# Designing a minibinder against a Thioclava DUF6455 protein

A tryptophan sits in one of the helices of our target, the DUF6455 domain-containing protein from Thioclava. It has the largest of the standard side chains, with a broad hydrophobic face and a ring NH that can donate a hydrogen bond. What should a binder offer such a residue and its neighbours?

The target's sequence is: MCAAKNLNRHAAMMNRMAQLMGADLSAEMAQGRLSGEGWKDALIRCTECTDPEACVVWLSERDPAQAPAEAPPSYCENRLMMSRLREAARARTEGVE

We start from a helical minibinder of 63 residues: SEKEALLKGLNTVADFLELVRKGKATKKEAEEAMEKVKEILKGTPYEKAFLDQIKMFMKAVES

Folding the sequences together gives this model.
């Protein structure tokens, strides 16, 4: 019943979480690393989160412009995807050498 | 049902994103996807979110 407010909120949280991992979901899509099915599954997983209030606080405490977070929160339903984004972003920085 | 409409809307966005992934998305495809989303999700709160997602991904293609 509250799925609509939940969905909009989770889409925004998911985008911000990716930014904190050092990634841009639109860029991941354009580069072929994120499929439309992957985006759909990620959003559904995010709406199944048991602790969205903790996630909001976690996101509010961080600024992606300053520094990427080291890892997603352990309770994030998308922590595997977000960790992969973080590692890919880290590899790009280290791969400059 | 509401669940069916949600899934149809998700699939509509996913189909457009597949065109983005393949480098074949244009403004025309984005407009067509948004029209389908409007029809499928008309009167629901999901409509705005899905329209915004299409716009976000198309903006990245255009830049």
């Amino acid at each position: 019943m509250c799925a609509a407010k939940n969905l909009n909120r989770h889409a925004a949280m998911m985008n911000r979480m990716a930014q904190l991992m050092g990634a841009d979901l639109s860029a991941e899509m354009a580069q072929g690393r994120l499929s439309g099915e992957g985006w759909k599954d990620a959003l559904i997983r995010c709406t199944e989160c048991t602790d969205p209030e903790a996630c909001v606080v976690w996101l509010s405490e961080r600024d992606p412009a300053q520094a990427p977070a080291e890892a997603p929160p352990s309770y994030c339903e998308n922590r595997l995807m977000m960790s992969r984004l973080r590692e890919a972003a880290r590899a790009r920085t280290e791969g400059v050498e | 049902s509401e669940k069916e409409a949600l899934l149809k809307g998700l699939n509509t966005v996913a189909d457009f994103l597949e065109l983005v992934r393949k480098g074949k998305a244009t403004k025309k495809e984005a407009e067509e996807a948004m029209e389908k989303v409007k029809e499928i999700l008309k009167g629901t709160p999901y409509e705005k979110a899905f329209l915004d997602q299409i716009k976000m991904f198309m903006k990245a293609v255009e830049s």

Everything said here about structures and binding comes from computed predictions, with no measurement behind it. Each round makes substitutions in the best binder so far, the incumbent, and is judged against it.

## Round 1: A14N + R21E

What happens if we make A14N + R21E in the binder's first helix? Predicted affinity decreases, and the starting design stays. A methyl group becomes a polar amide, and a positive charge turns negative. Neither design can be placed reliably on the target, so no contact explains the loss.

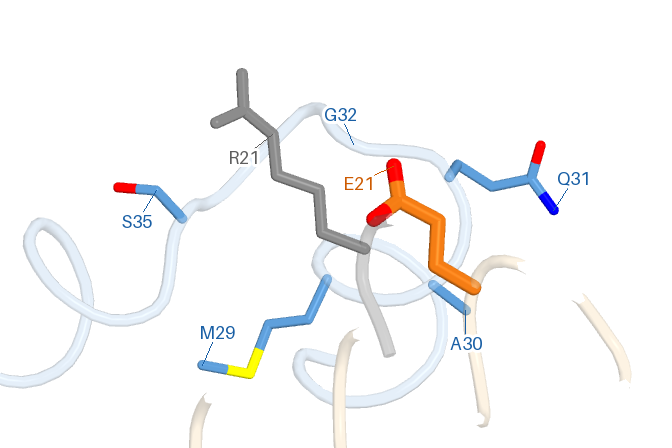
R21E, with the old side chain in gray, the new one in orange, and target residues including Met29, Gly32 and Ser35 in blue. Throughout, dashed lines are the polar contacts of just the one model drawn; some don't hold up in repeat predictions, and the text doesn't count them.

## Round 2: L10M + L17Y

How does the first helix take L10M + L17Y? The pair is predicted to weaken binding and is dropped. One leucine gives way to a flexible thioether and the other to a bulky phenol, but with the binding position still uncertain, we cannot say which matters.

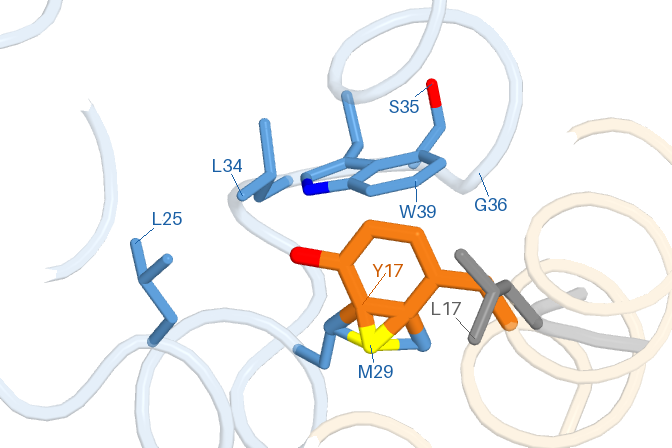
L17Y beside target residues including Met29, Gly36 and Trp39.

## Round 3: F57L + A60K

What about F57L + A60K, in the third helix? Predicted affinity falls, so we keep the starting design. The binder loses an aromatic ring and gains a long, charged side chain one turn along. There is no dependable model of the complex in which to separate their effects.

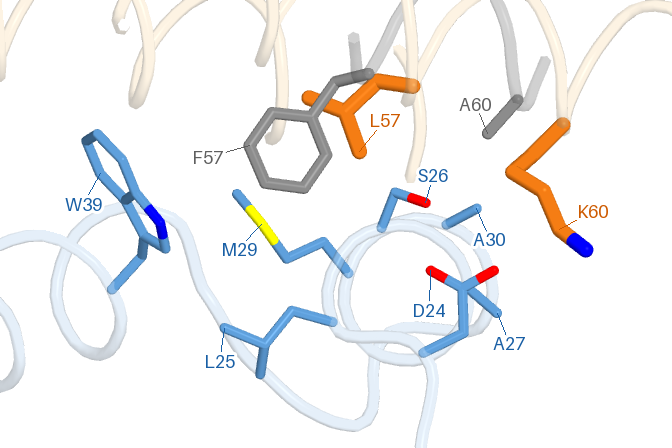
F57L + A60K near target residues including Leu25, Ser26, Met29 and Trp39.

## Round 4: E18D

Does something as conservative as E18D register? Predicted affinity is essentially unchanged, and the incumbent stays. This first-helix side chain keeps its negative charge while shortening by one methylene, and the binder still has no settled place on the target.

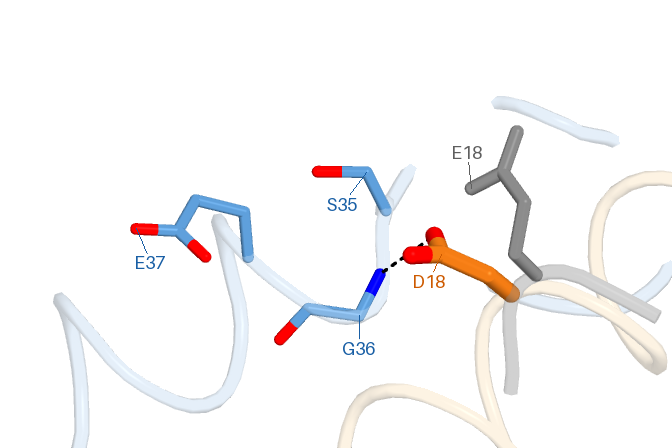
E18D with the target's Ser35, Gly36 and Glu37.

## Round 5: A14L

What does A14L do on its own? The variant is expected to be a weaker binder, so the first helix keeps Ala14. Both a polar and a hydrophobic replacement have now appeared in losing designs. Size may be the trouble, although we have no trustworthy contacts to confirm it.

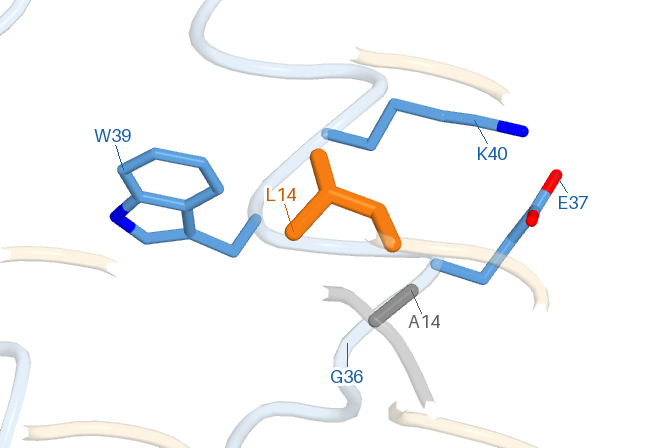
A14L with the target's Gly36, Glu37, Trp39 and Lys40.

## Round 6: E18L + A49L + A60S

Where does E18L + A49L + A60S take us? The combination is predicted to impair binding and is set aside. It adds leucines to the first and third helices and a hydroxyl near the binder's end. The extra hydrophobic surface yields no well-defined complex, leaving the cause open.

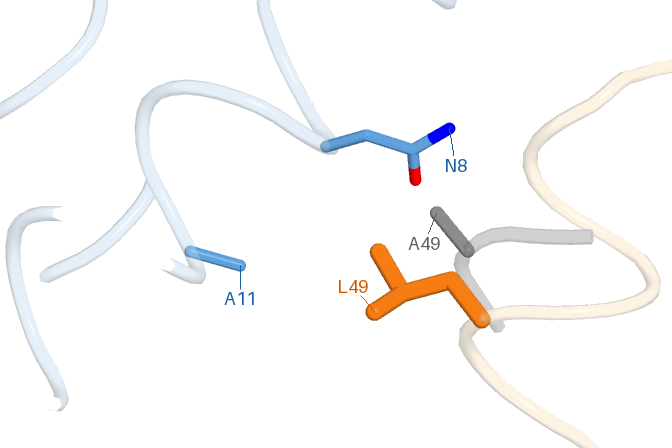
A49L with the target's Asn8 and Ala11.

## Round 7: L6Y + L17D + F50L

What would you expect from L6Y + L17D + F50L? Predicted affinity decreases, and none of the three is kept. The first helix trades leucines for a phenol and a carboxylate, while the third loses a ring. Burying a charge could be costly, but that remains a guess while both placements are uncertain.

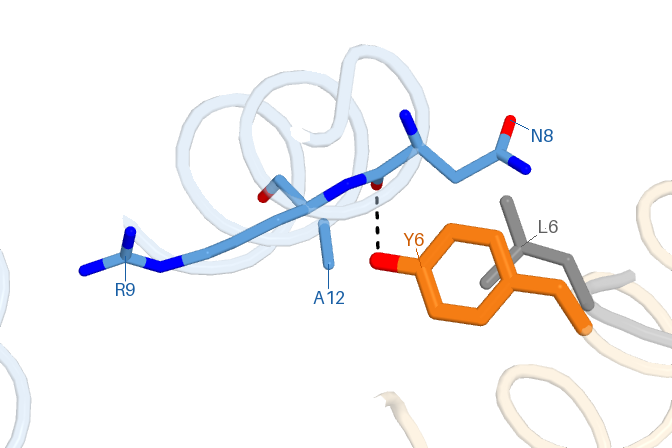
L6Y near the target's Asn8, Arg9 and Ala12, with the old binder superimposed on the new pose.

## Round 8: L7M

What comes of L7M, an exchange of similarly sized hydrophobic residues in the first helix? Predicted affinity increases, and this becomes the incumbent. The binder now takes a definite position on the target. Yet its Met7 makes no consistent contact across the interface, so direct packing does not explain the gain.

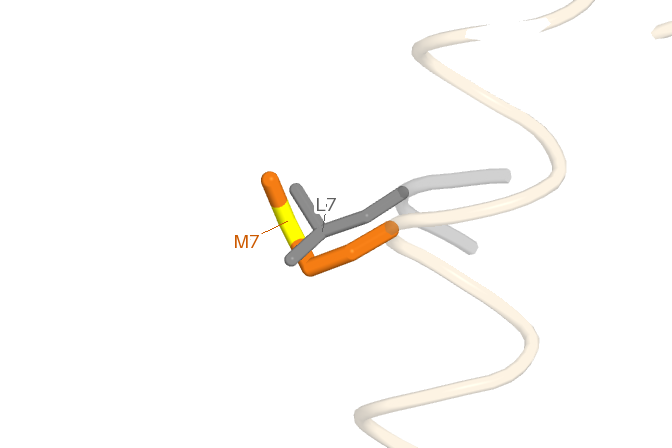
L7M, with no target residue near enough to be drawn.

## Round 9: M56N + F57I

How does the third helix respond to M56N + F57I? Predicted affinity falls, and the incumbent stands. Before the change, the binder's Met56 rests against the target's Asn15, and its Phe57 nestles among the target's Leu25, Ser26, Met29 and Trp39. Afterwards the complex is uncertain again. Isoleucine may be too small to cover that largely hydrophobic patch, though losing the methionine could also contribute.

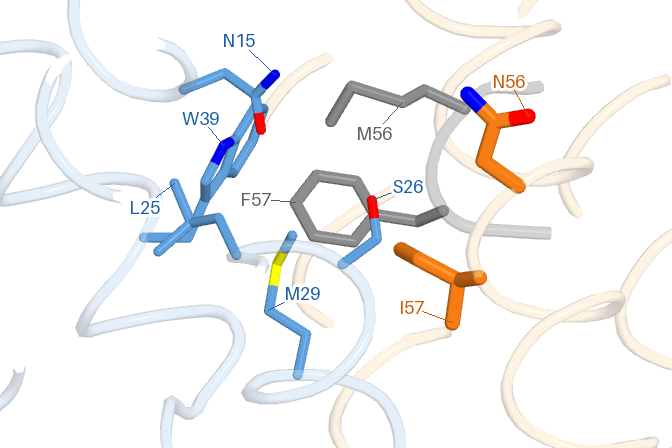
M56N + F57I with the target's Asn15, Leu25, Ser26, Met29 and Trp39.

## Round 10: K48Q + F50L

And K48Q + F50L, earlier in the same helix? Predicted affinity rises sharply, and both substitutions are carried forward. Binder position 48 has no persistent target contact as lysine or glutamine. The binder's Phe50 lies against the target's Leu7, whereas its replacement only grazes that leucine and the target's Trp39.

Such light contacts hardly explain so large a gain. Perhaps the smaller side chain lets the surrounding helices seat better. But F50L also appears in the losing design of round 7, so any benefit may depend on its company, and neither substitution here is tested alone.

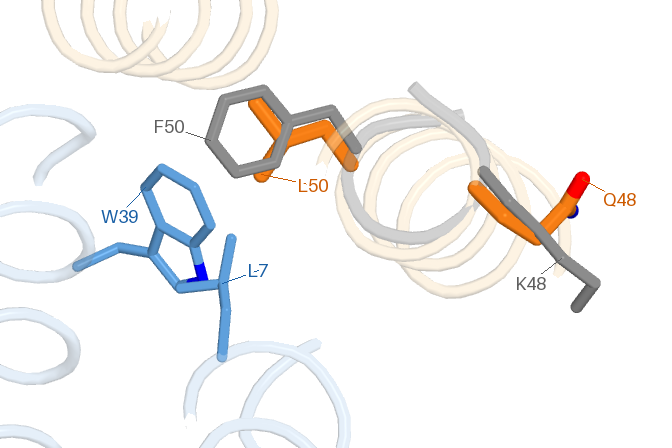
K48Q + F50L with the target's Leu7 and Trp39.

## Round 11: N11D + E29D

What do the aspartates of N11D + E29D bring? Predicted affinity stays about level, and the incumbent is retained. In the binder's first helix, Asn11 hydrogen-bonds to the target's Lys40, and Asp11 turns this into a salt bridge. Binder position 29, in the second helix, has no steady partner either way. The charge pair may simply gain about as much in attraction as it pays to shed water.

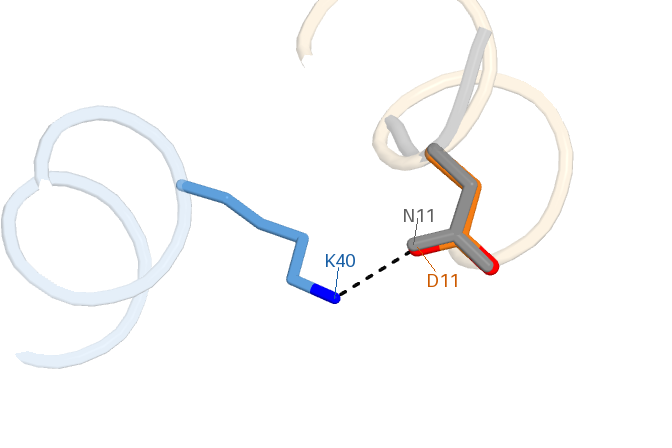
N11D with the target's Lys40.

## Round 12: A14V + R21M

Which way does A14V + R21M go in the first helix? It is predicted to weaken binding greatly and is rejected. The binder's Ala14 sits against the target's Gly36, and valine reaches the target's Glu37 and Lys40 as well. The binder's Arg21 lies along the target's Met29, Gly32 and Ser35, of which methionine misses Gly32.

Elsewhere, the binder's Leu17 picks up the target's Gly36, but its Val20 leaves the target's Met29. Hydrogen bonds also vanish, from binder Glu18 to the backbone of target Gly36 and from binder Gln53 to target Trp39. Glycine allows a helix to approach closely, so valine may act as a wedge. That fits the earlier losses with asparagine and leucine at position 14, though R21M may share the blame.

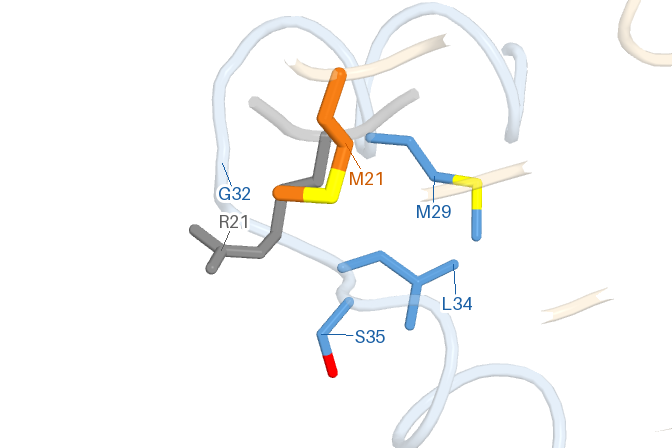
R21M with the target's Met29, Gly32, Leu34 and Ser35.

## Round 13: L10K + M34K + L50M

What if we change one residue in each helix, with L10K + M34K + L50M? Predicted affinity falls steeply, and we keep the incumbent. There, the binder's Leu10 presses against the target's Trp39, Lys40 and Ile44, its Leu50 brushes the target's Leu7 and Trp39, and its Met34 has no regular target contact.

The variant cannot be placed with confidence. A lysine at position 10 would bring charge onto hydrophobic surface beside the target's positive Lys40. That is a plausible cause, but the other substitutions cannot be cleared.

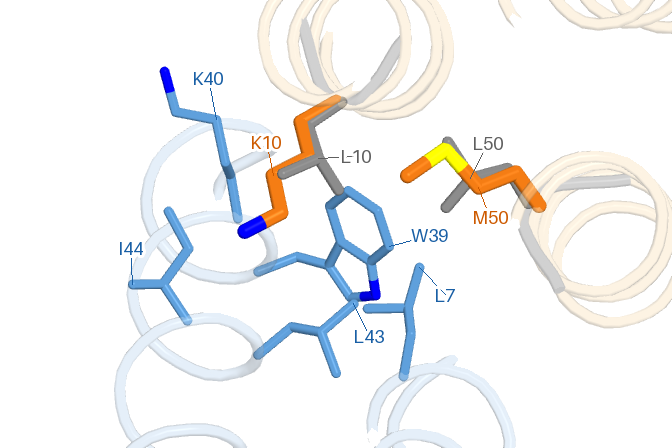
L10K + L50M near the target's Leu7, Trp39, Lys40, Leu43 and Ile44, with the variant superimposed on the earlier design's pose.

## Round 14: E39K + D52N

What follows when E39K + D52N removes two negative charges? This is predicted to strengthen binding, giving a new incumbent. In the third helix, the binder's Asp52 has no stable partner, while Asn52 hydrogen-bonds to the target's Asn8. Amides pair readily because each can both donate and accept. Binder position 39, in the second helix, makes no lasting target contact in either form, so the gain might reflect the new bond, the shift in overall charge, or both.

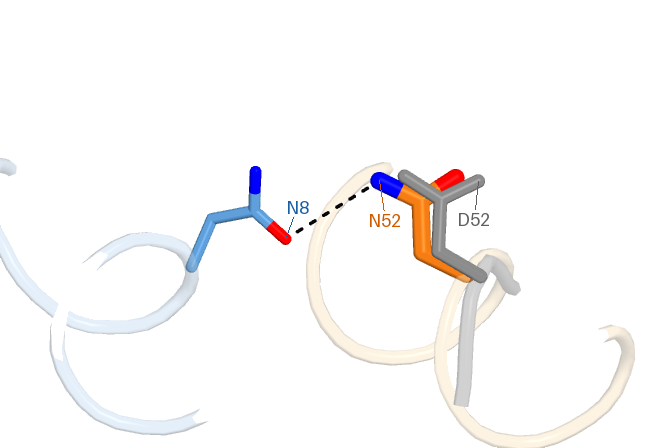
D52N with the target's Asn8.

## Round 15: E18G + F57L

How does the binder fare with E18G + F57L? It is expected to be a much weaker binder, and the pair is discarded. In the incumbent, Glu18 of the first helix touches the target's Gly36 and hydrogen-bonds to its backbone, while Phe57 of the third covers the target's Leu25, Ser26, Met29 and Trp39.

The variant has no reliable binding position. Every design lacking Phe57 has lost, suggesting that the broad ring matters, but each carries another substitution. Here glycine removes an interacting side chain and may loosen the helix too.

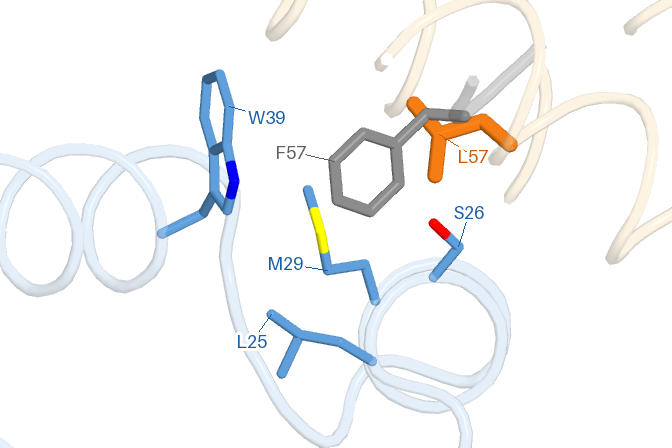
F57L with the target's Leu25, Ser26, Met29 and Trp39.

## Round 16: K27R + A60G + V61A

What is the effect of K27R + A60G + V61A? The trio is predicted to improve binding and is adopted. At the end of the binder's third helix, Ala60 leans on the target's Ser26, which Gly60 only skims. The binder's Ala61 just reaches the target's Ala30, where Val61 has no steady contact. Binder position 27, in the second helix, remains without a partner.

Meanwhile, the binder's Leu50 settles against the target's Trp39. Trimming the helix end may permit a closer fit, although no single substitution can take the credit.

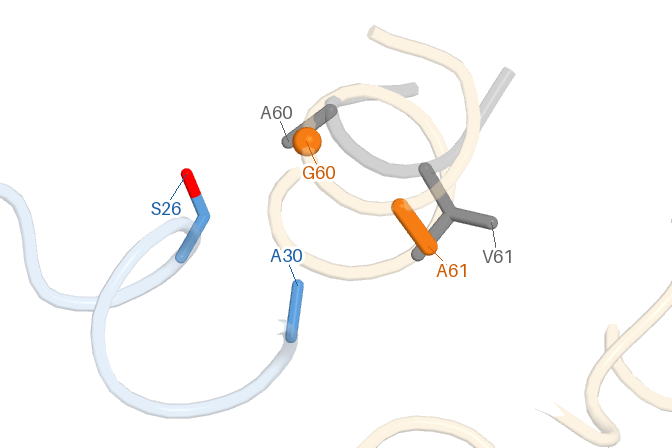
A60G + V61A with the target's Ser26 and Ala30.

## Round 17: N52H

Does N52H, in the third helix, make a difference? Predicted affinity hardly moves, so the binder keeps Asn52. Histidine trades the hydrogen bond to the target's Asn8 for a glancing touch, and the binder's Leu50 loses its packing against the target's Trp39. Neither interaction therefore looks essential, and the gain in round 14 may owe more to charge than to the hydrogen bond.

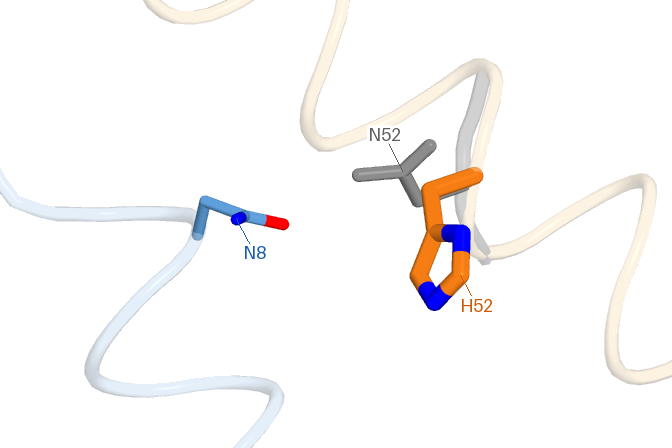
N52H with the target's Asn8.

## Round 18: L17A + A61R

What do we get from L17A + A61R? Predicted affinity decreases, and the incumbent holds. In the binder's first helix, Leu17 spans the target's Met29 and Trp39, but alanine reaches only the methionine. In the third, Arg61 grazes the target's Ala30 just as alanine does.

The binder's Met56 gains the target's Ser26, while its Leu50 slips from the target's Trp39 and its Phe57 from the target's Leu25. Lost hydrophobic coverage seems the likeliest cause. Tyrosine and aspartate at position 17 also appear in losing designs, consistent with a preference for leucine, though none is tested alone.

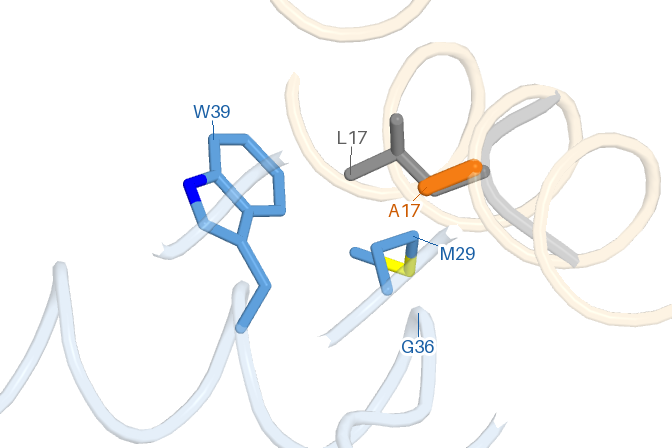
L17A with the target's Met29, Gly36 and Trp39.

## The resulting design

The best design overall comes from round 16 and is expected to be a far stronger binder than the start. It carries L7M + K27R + E39K + K48Q + F50L + D52N + A60G + V61A, and its interface is confidently predicted.

Its sequence is: SEKEALMKGLNTVADFLELVRKGKATRKEAEEAMEKVKKILKGTPYEQALLNQIKMFMKGAES

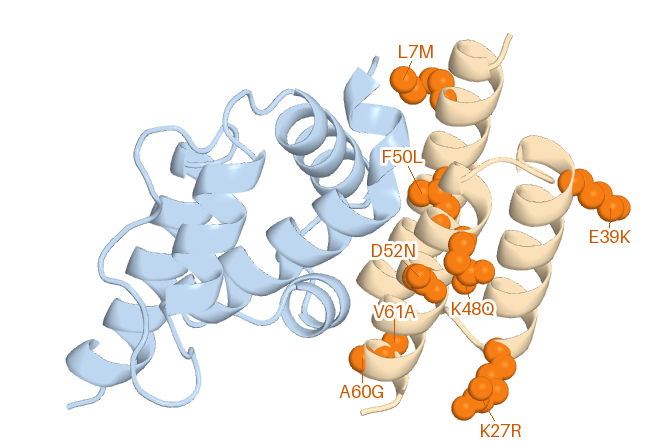
The whole final complex, with the target in pale blue, the binder in pale orange, and side chains that differ from the start as orange spheres.

## What does this target want from a binder?

The predictions favor surrounding the target's Trp39 with side chains from the binder's first and third helices. The binder's Leu10, Val13, Leu17 and Leu50 supply aliphatic surface, and its Gln53 supplies a hydrogen-bonding amide. Its Phe57 adds an aromatic ring that also reaches the target's Leu25, Ser26 and Met29.

Around that centre, the models favor further nonpolar packing. The binder's Met7 ends up against the target's Ile44, its Val20 against the target's Met29, and its Met56 against the target's Asn15. Its Tyr46, Ala49 and Leu50 gather around the target's Leu7. Opposite the target's Gly36, they favor a small residue, the binder's Ala14, with its Glu18 bonding to the target backbone and its long Arg21 lying over the target's Gly32 and Ser35.

The polar edges look more tolerant. Asparagine or aspartate serves at binder position 11, facing the target's Lys40, and asparagine or histidine at position 52, facing the target's Asn8. Small residues are well accepted at binder positions 60 and 61.

The predictions argue most directly against enlarging binder position 14. On the less certain evidence of combined substitutions, they also discourage a charge at position 10 or 17, shrinking Leu17, stripping the acid from position 18, replacing Arg21, and giving up the ring of Phe57.